Side-chain changes in a minibinder directed at a DUF2147 protein

The target was a DUF2147 domain-containing protein from Acidocella.

Target sequence: MEMQAFTFRRLAIFLPALAAGALLGAPASAQPSPQGWWLDQTGKAGIEIAPCGADLCGKIEWLRAPLDAQGKPKTDIHNSNAALQNRPLCGLPILGRFTPDGPGSWKGGWIYDPENGKTYKSVMHLAADGTLHVRGYVGIPLLGRSETWTRLPAPPTPCAGG

Starting binder sequence: NDDDDEEIAARLESAMARYLKLDAQSDRLNAFLAANDDEDEGGPNAAAVAEAKRQLSIINPIIFALLEELERLMKQQKQRQQQQ

The two are predicted to dock like this:
């Protein structure tokens, strides 16, 4: 005869609250953002993107080859304004005025290419794979070129001069 | 060959048409959001604002992919003309 024990036992195992910590181990990033450090498509420059008021701005933070052929810090030698040609590439502002264009996209910006000394209108899109698609254009976005930048997991060593 | 030239032209036309349509849709959605920028947090149009943001999150990646495809196809077309 199998007897049922009605001895009321309150075993309060309260470990579910500790298991909630495992759920909080998921990334708490609510909004992906282009802020941070990026390696450009060629691998020659590291770019920091940061807020500048309500906009996003960016500057050269790192250069793979920071010195010219004479061993001097590289400068903005292709700038069409001769008065600006001596400014260092290290720390040089190269993008700005980006404002939101819906989730994951920014518009109304500019980007400067020191290789040719030209400034372009610019838009950018943060892709689901974490890469940043940066497009520079003249007139309309169709008349442009895109680069894909990869996020750097830590700030690069800043180049001198900036 | 000539078949490759026709394929590039057909893909350019198709990608261009789709880009122009989605770009116009993106412009309309952004104009709506600009007109309703104080409605994010419980205003009378909060649901419509949320939907517009959701639609932009879908179409903007496609717009960027189309722009990059158009750039690649235009480069290919130019290279073939220079080789001829």

All structures, and all judgments of whether a change strengthened, weakened or preserved binding, were computed rather than measured.

1. M16I replaced a methionine in the binder's first helix that lay against target L142. The change was predicted to make binding stronger. I16 held no steady contact with the target, and binder M74 lost its own with L142, so the contacts did not explain the gain. This variant became the parent sequence, the basis for further changes.

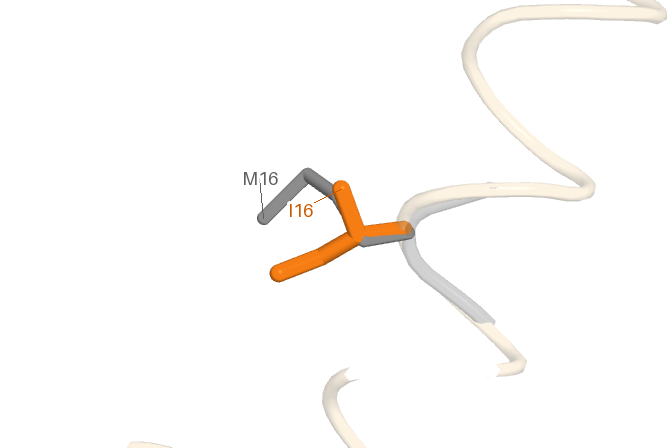
M16I, with the old side chain gray and the new one orange; target residues, otherwise blue, are too distant to appear. Each close-up shows one of several predicted models, with close polar atoms joined by dashes; the description keeps to bonds found in a majority of the models.

2. Y19L put leucine in place of a first-helix tyrosine that also rested on target L142. The variant was expected to bind far less strongly than the parent sequence and was set aside. It could not be placed reliably on the target, which suggested that leucine lacked the reach or broad face of the aromatic ring.

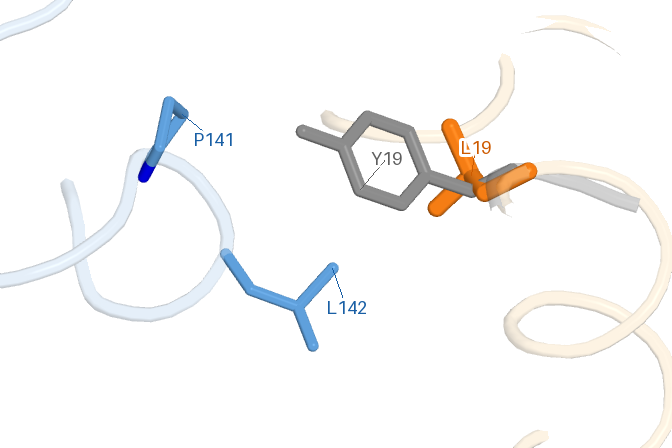
Y19L beside target P141 and L142.

3. F64E introduced glutamate in the second helix, where phenylalanine had covered V123, M124 and H125 on a target strand. According to the structural model, this greatly decreased binding, and F64 was retained. No dependable complex emerged, probably because a broad nonpolar contact had been exchanged for a charge that is costly to bury.

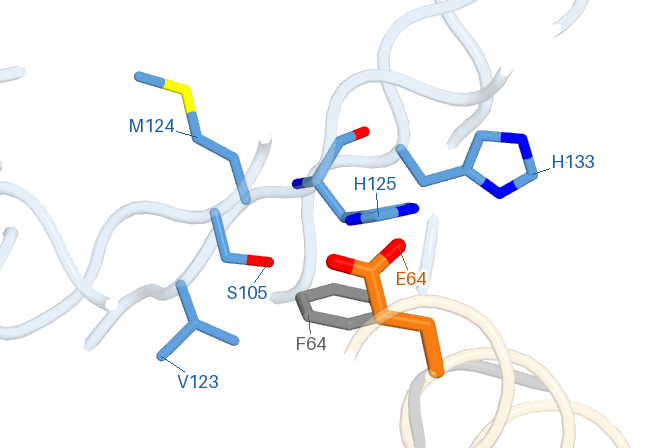
F64E with target S105, V123, M124, H125 and H133.

4. N30K altered a first-helix asparagine that sat against target D101 and hydrogen-bonded both to it and to the backbone of target G102. Here the change lowered predicted binding and was not kept. K30 still touched D101 and formed a salt bridge with it, but this apparently did not repay the lost hydrogen bonds. Binder L56 also left G102, and binder E71 lost its salt bridge to target R145.

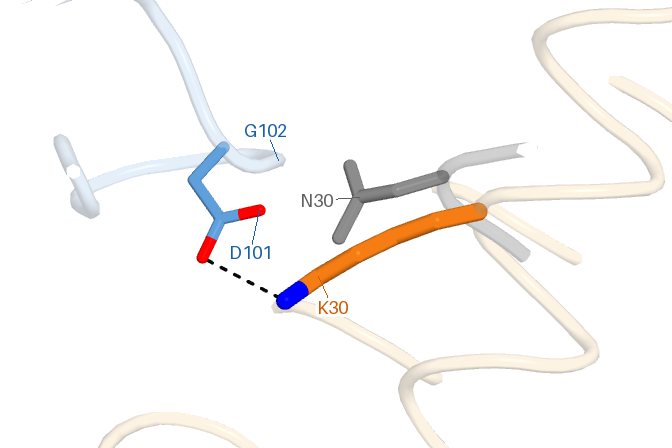
N30K beside target D101 and G102.

5. F32M exchanged a first-helix phenylalanine that had no lasting contact with the target. It made computed binding little different, and the parent sequence stood. Methionine likewise found no steady partner, consistent with a position that contributed little to the interface.

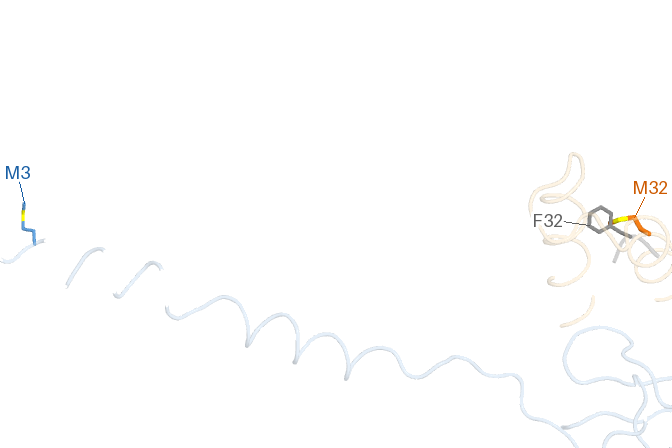
F32M near target M3.

6. Y19W enlarged the binder's aromatic side chain next to target L142. The variant was predicted to bind less strongly and was dropped. Tryptophan reached both P141 and L142 of the target, but the salt bridge from binder E71 to target R145 disappeared. The larger ring may have preserved local packing better than leucine while shifting the fit elsewhere.

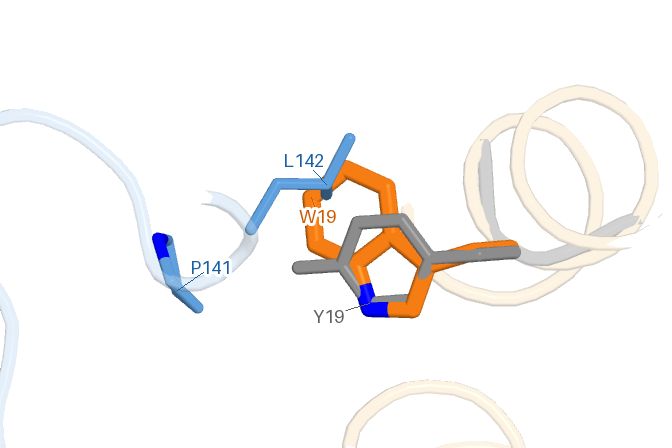
Y19W beside target P141 and L142.

7. F32L substituted leucine for the first-helix phenylalanine that lacked a steady target partner. In the structural model, this left binding essentially unaffected, and the change was not adopted. L32 made no persistent contact either, so the ring at this position appeared dispensable.

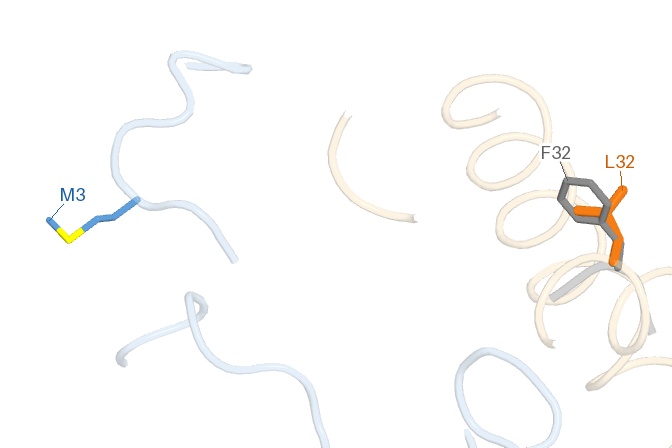
F32L near target M3.

8. Q25M placed a nonpolar side chain at a first-helix glutamine that did not consistently touch the target. Here predicted binding held about steady, and the parent sequence was unchanged. M25 gained no stable contact, and the accompanying separation of binder L56 from target G102 seemed to cost little.

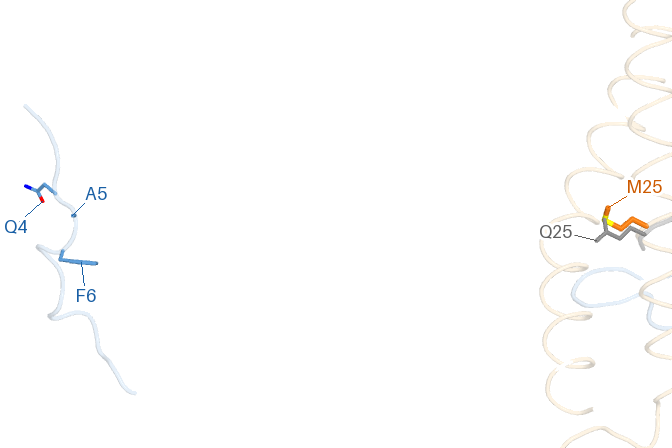
Q25M near target Q4, A5 and F6.

9. E68Y replaced a second-helix glutamate that hydrogen-bonded to target H133 and lay against target S146. The change made modelled binding much weaker and was discarded. The binder's position on the target became uncertain, plausibly because a bulky ring could not reproduce the carboxylate's hydrogen bond in the same space.

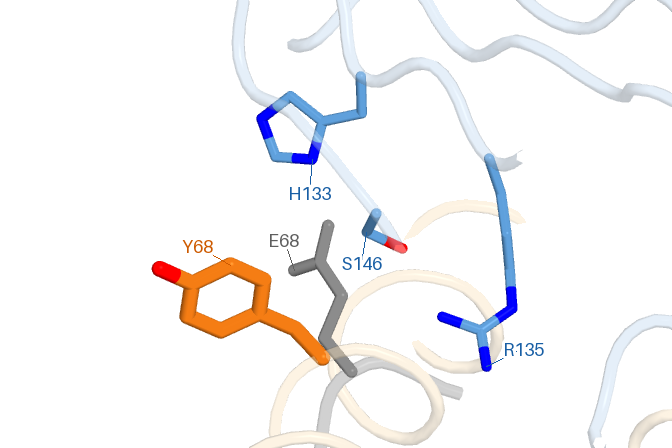
E68Y with target H133, R135 and S146.

10. S57R lengthened a second-helix side chain that touched P103 in a target loop. The variant was expected to bind more strongly and became the parent sequence, now carrying M16I and S57R. R57 met the same proline and gained no new partner. Its long aliphatic stem may have covered the ring more fully, although the contacts alone did not establish this.

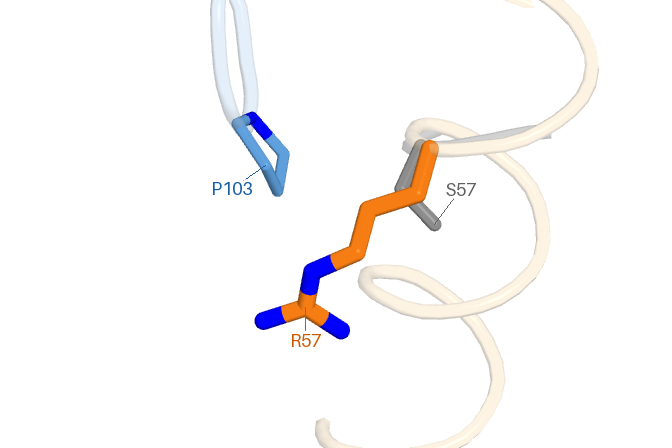
S57R beside target P103.

11. Y19I put a branched aliphatic residue in place of the binder tyrosine adjoining target L142. According to the structural model, binding decreased sharply, so Y19 stayed. As with leucine, no reliable arrangement was found. Together with the milder loss from tryptophan, this implied a preference for an aromatic ring of about tyrosine's size.

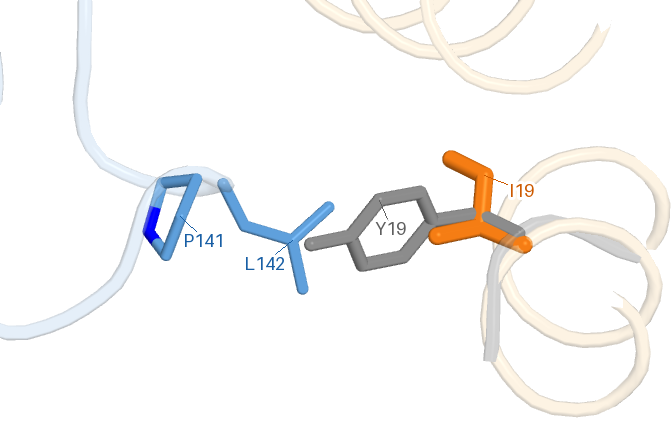
Y19I beside target P141 and L142.

12. E68Y was next made in the parent sequence containing R57, where the glutamate still engaged target H133 and S146. Here it lowered predicted binding severely and was not kept. The complex was again poorly defined, suggesting that the gain at binder position 57 could not offset the loss of this polar contact.

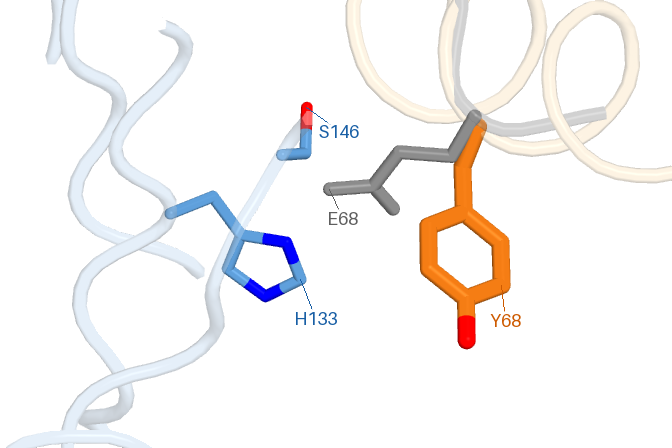
E68Y with target H133 and S146.

13. N30R replaced the binder asparagine that now hydrogen-bonded to the backbones of target D101 and G102, as well as to the D101 side chain. The change made computed binding far weaker and was rejected. No trustworthy placement resulted. Although arginine complements aspartate in charge, it was probably too long to reproduce the short amide's bonds to the backbone.

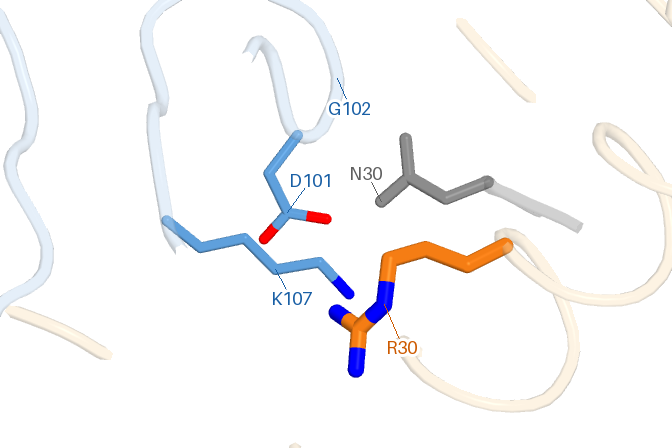
N30R with target D101, G102 and K107.

14. K75M removed a charge late in the second helix, at a lysine with no stable target contact. The variant was predicted to bind about as strongly as the parent sequence, which was retained. M75 also engaged nothing steadily, so the position presumably lay outside the working interface.

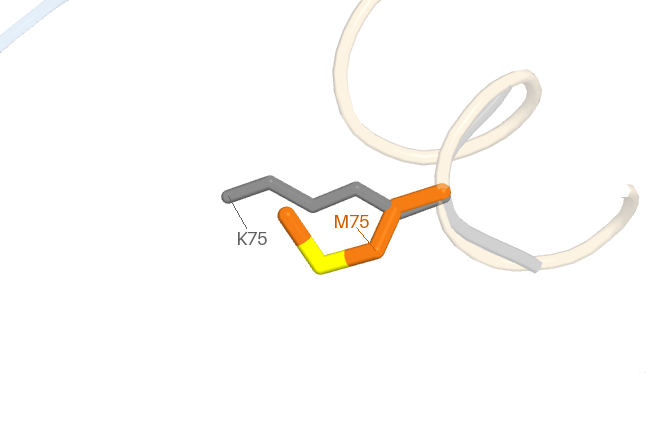
K75M, with no target residue near enough to be drawn.

15. L70V shortened a second-helix leucine that rested against target L142. According to the structural model, this greatly increased binding, and the change joined M16I and S57R in the parent sequence. V70 kept the contact with L142, and binder I16 now reached that residue too. The smaller side chain may have let the target loop settle more closely against both helices.

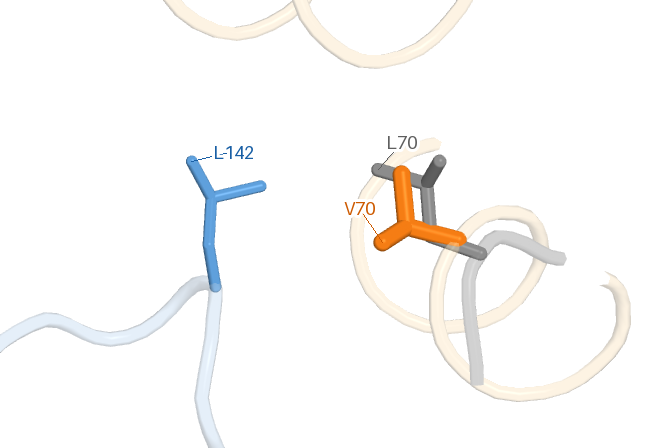
L70V beside target L142.

16. N30K was tested alongside V70, replacing the asparagine that hydrogen-bonded to target D101 and G102. Here the change lowered modelled binding, and N30 was kept. Lysine once more touched D101 and formed a salt bridge but made no bonds to the backbone. Hydrogen-bond geometry therefore seemed to matter more at this site than opposite charge.

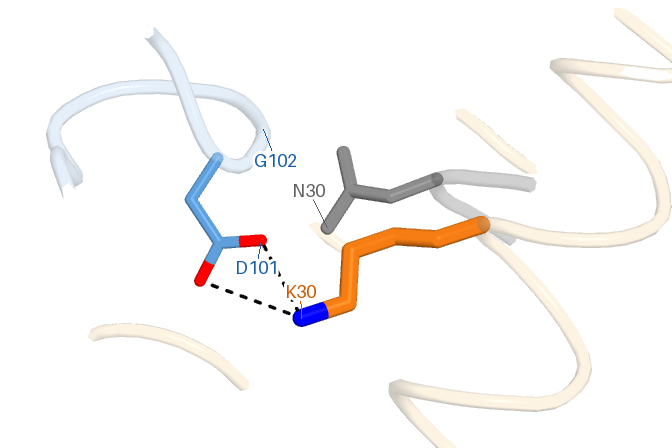
N30K beside target D101 and G102.

17. E68A reduced to a methyl group the binder side chain that contacted target H133 and S146. The variant was expected to bind much less strongly and was set aside. Alanine lost both contacts and only grazed target R135. Since small and large replacements had both fared badly, crowding alone was an unlikely explanation, and the glutamate's own interactions appeared important.

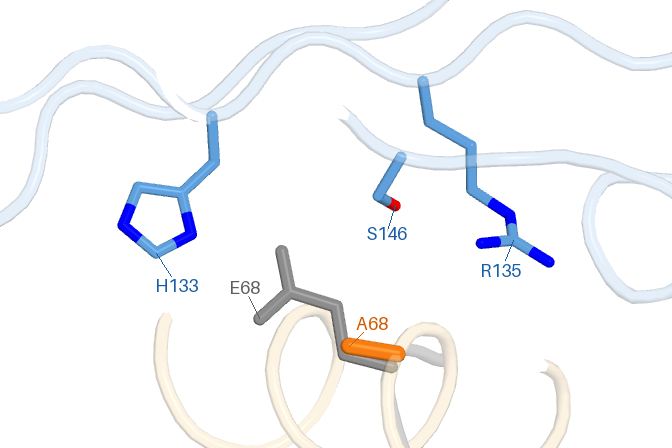
E68A with target H133, R135 and S146.

18. F64D placed a short acidic residue where the binder's phenylalanine lay across target V123, M124 and H125. The change made predicted binding far weaker and was not carried forward. As with glutamate, the binder had no well-defined position, supporting the inference that this strand surface suited a large nonpolar group better than a carboxylate.

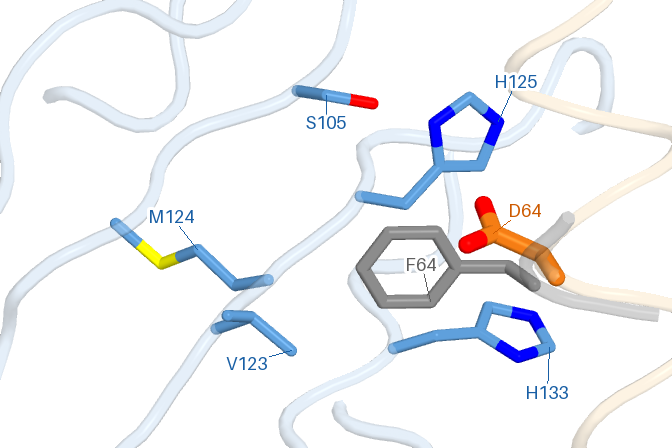
F64D with target S105, V123, M124, H125 and H133.

The best design overall was variant 15, which combined M16I, S57R and L70V. It was predicted to bind far more strongly than the starting design, and its interface was modelled with confidence.

Final binder sequence: NDDDDEEIAARLESAIARYLKLDAQSDRLNAFLAANDDEDEGGPNAAAVAEAKRQLRIINPIIFALLEEVERLMKQQKQRQQQQ

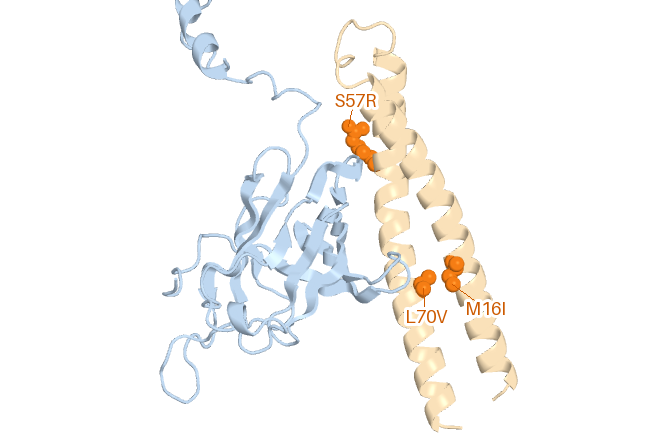
The final complex, with the target pale blue, the binder pale orange and the side chains that differ from the start shown as orange spheres.

Taken together, the predictions favored a closely fitted hydrophobic cluster around target L142, formed by binder I16, Y19, L67 and V70. Size mattered in this cluster, since valine outperformed leucine at position 70 and tyrosine outperformed tryptophan, leucine and isoleucine at position 19. On the target's strands, they favored the ring of binder F64 over V123 to H125, and the carboxylate of binder E68 beside H133 and S146. At target D101 to P103, they favored the short hydrogen-bonding amide of binder N30 and the long side chain of binder R57.

Binder L56, N60, P61 and E71 completed the modelled interface, meeting target P103, S105, H125 and R135 respectively, but like L67 they were never varied, so their preferences remained untested. The changes made at binder positions 25, 32 and 75 had little computed effect. Those to avoid, according to the predictions, were acidic residues at 64, aliphatic or oversized residues at 19, long basic residues at 30 and loss of the glutamate at 68.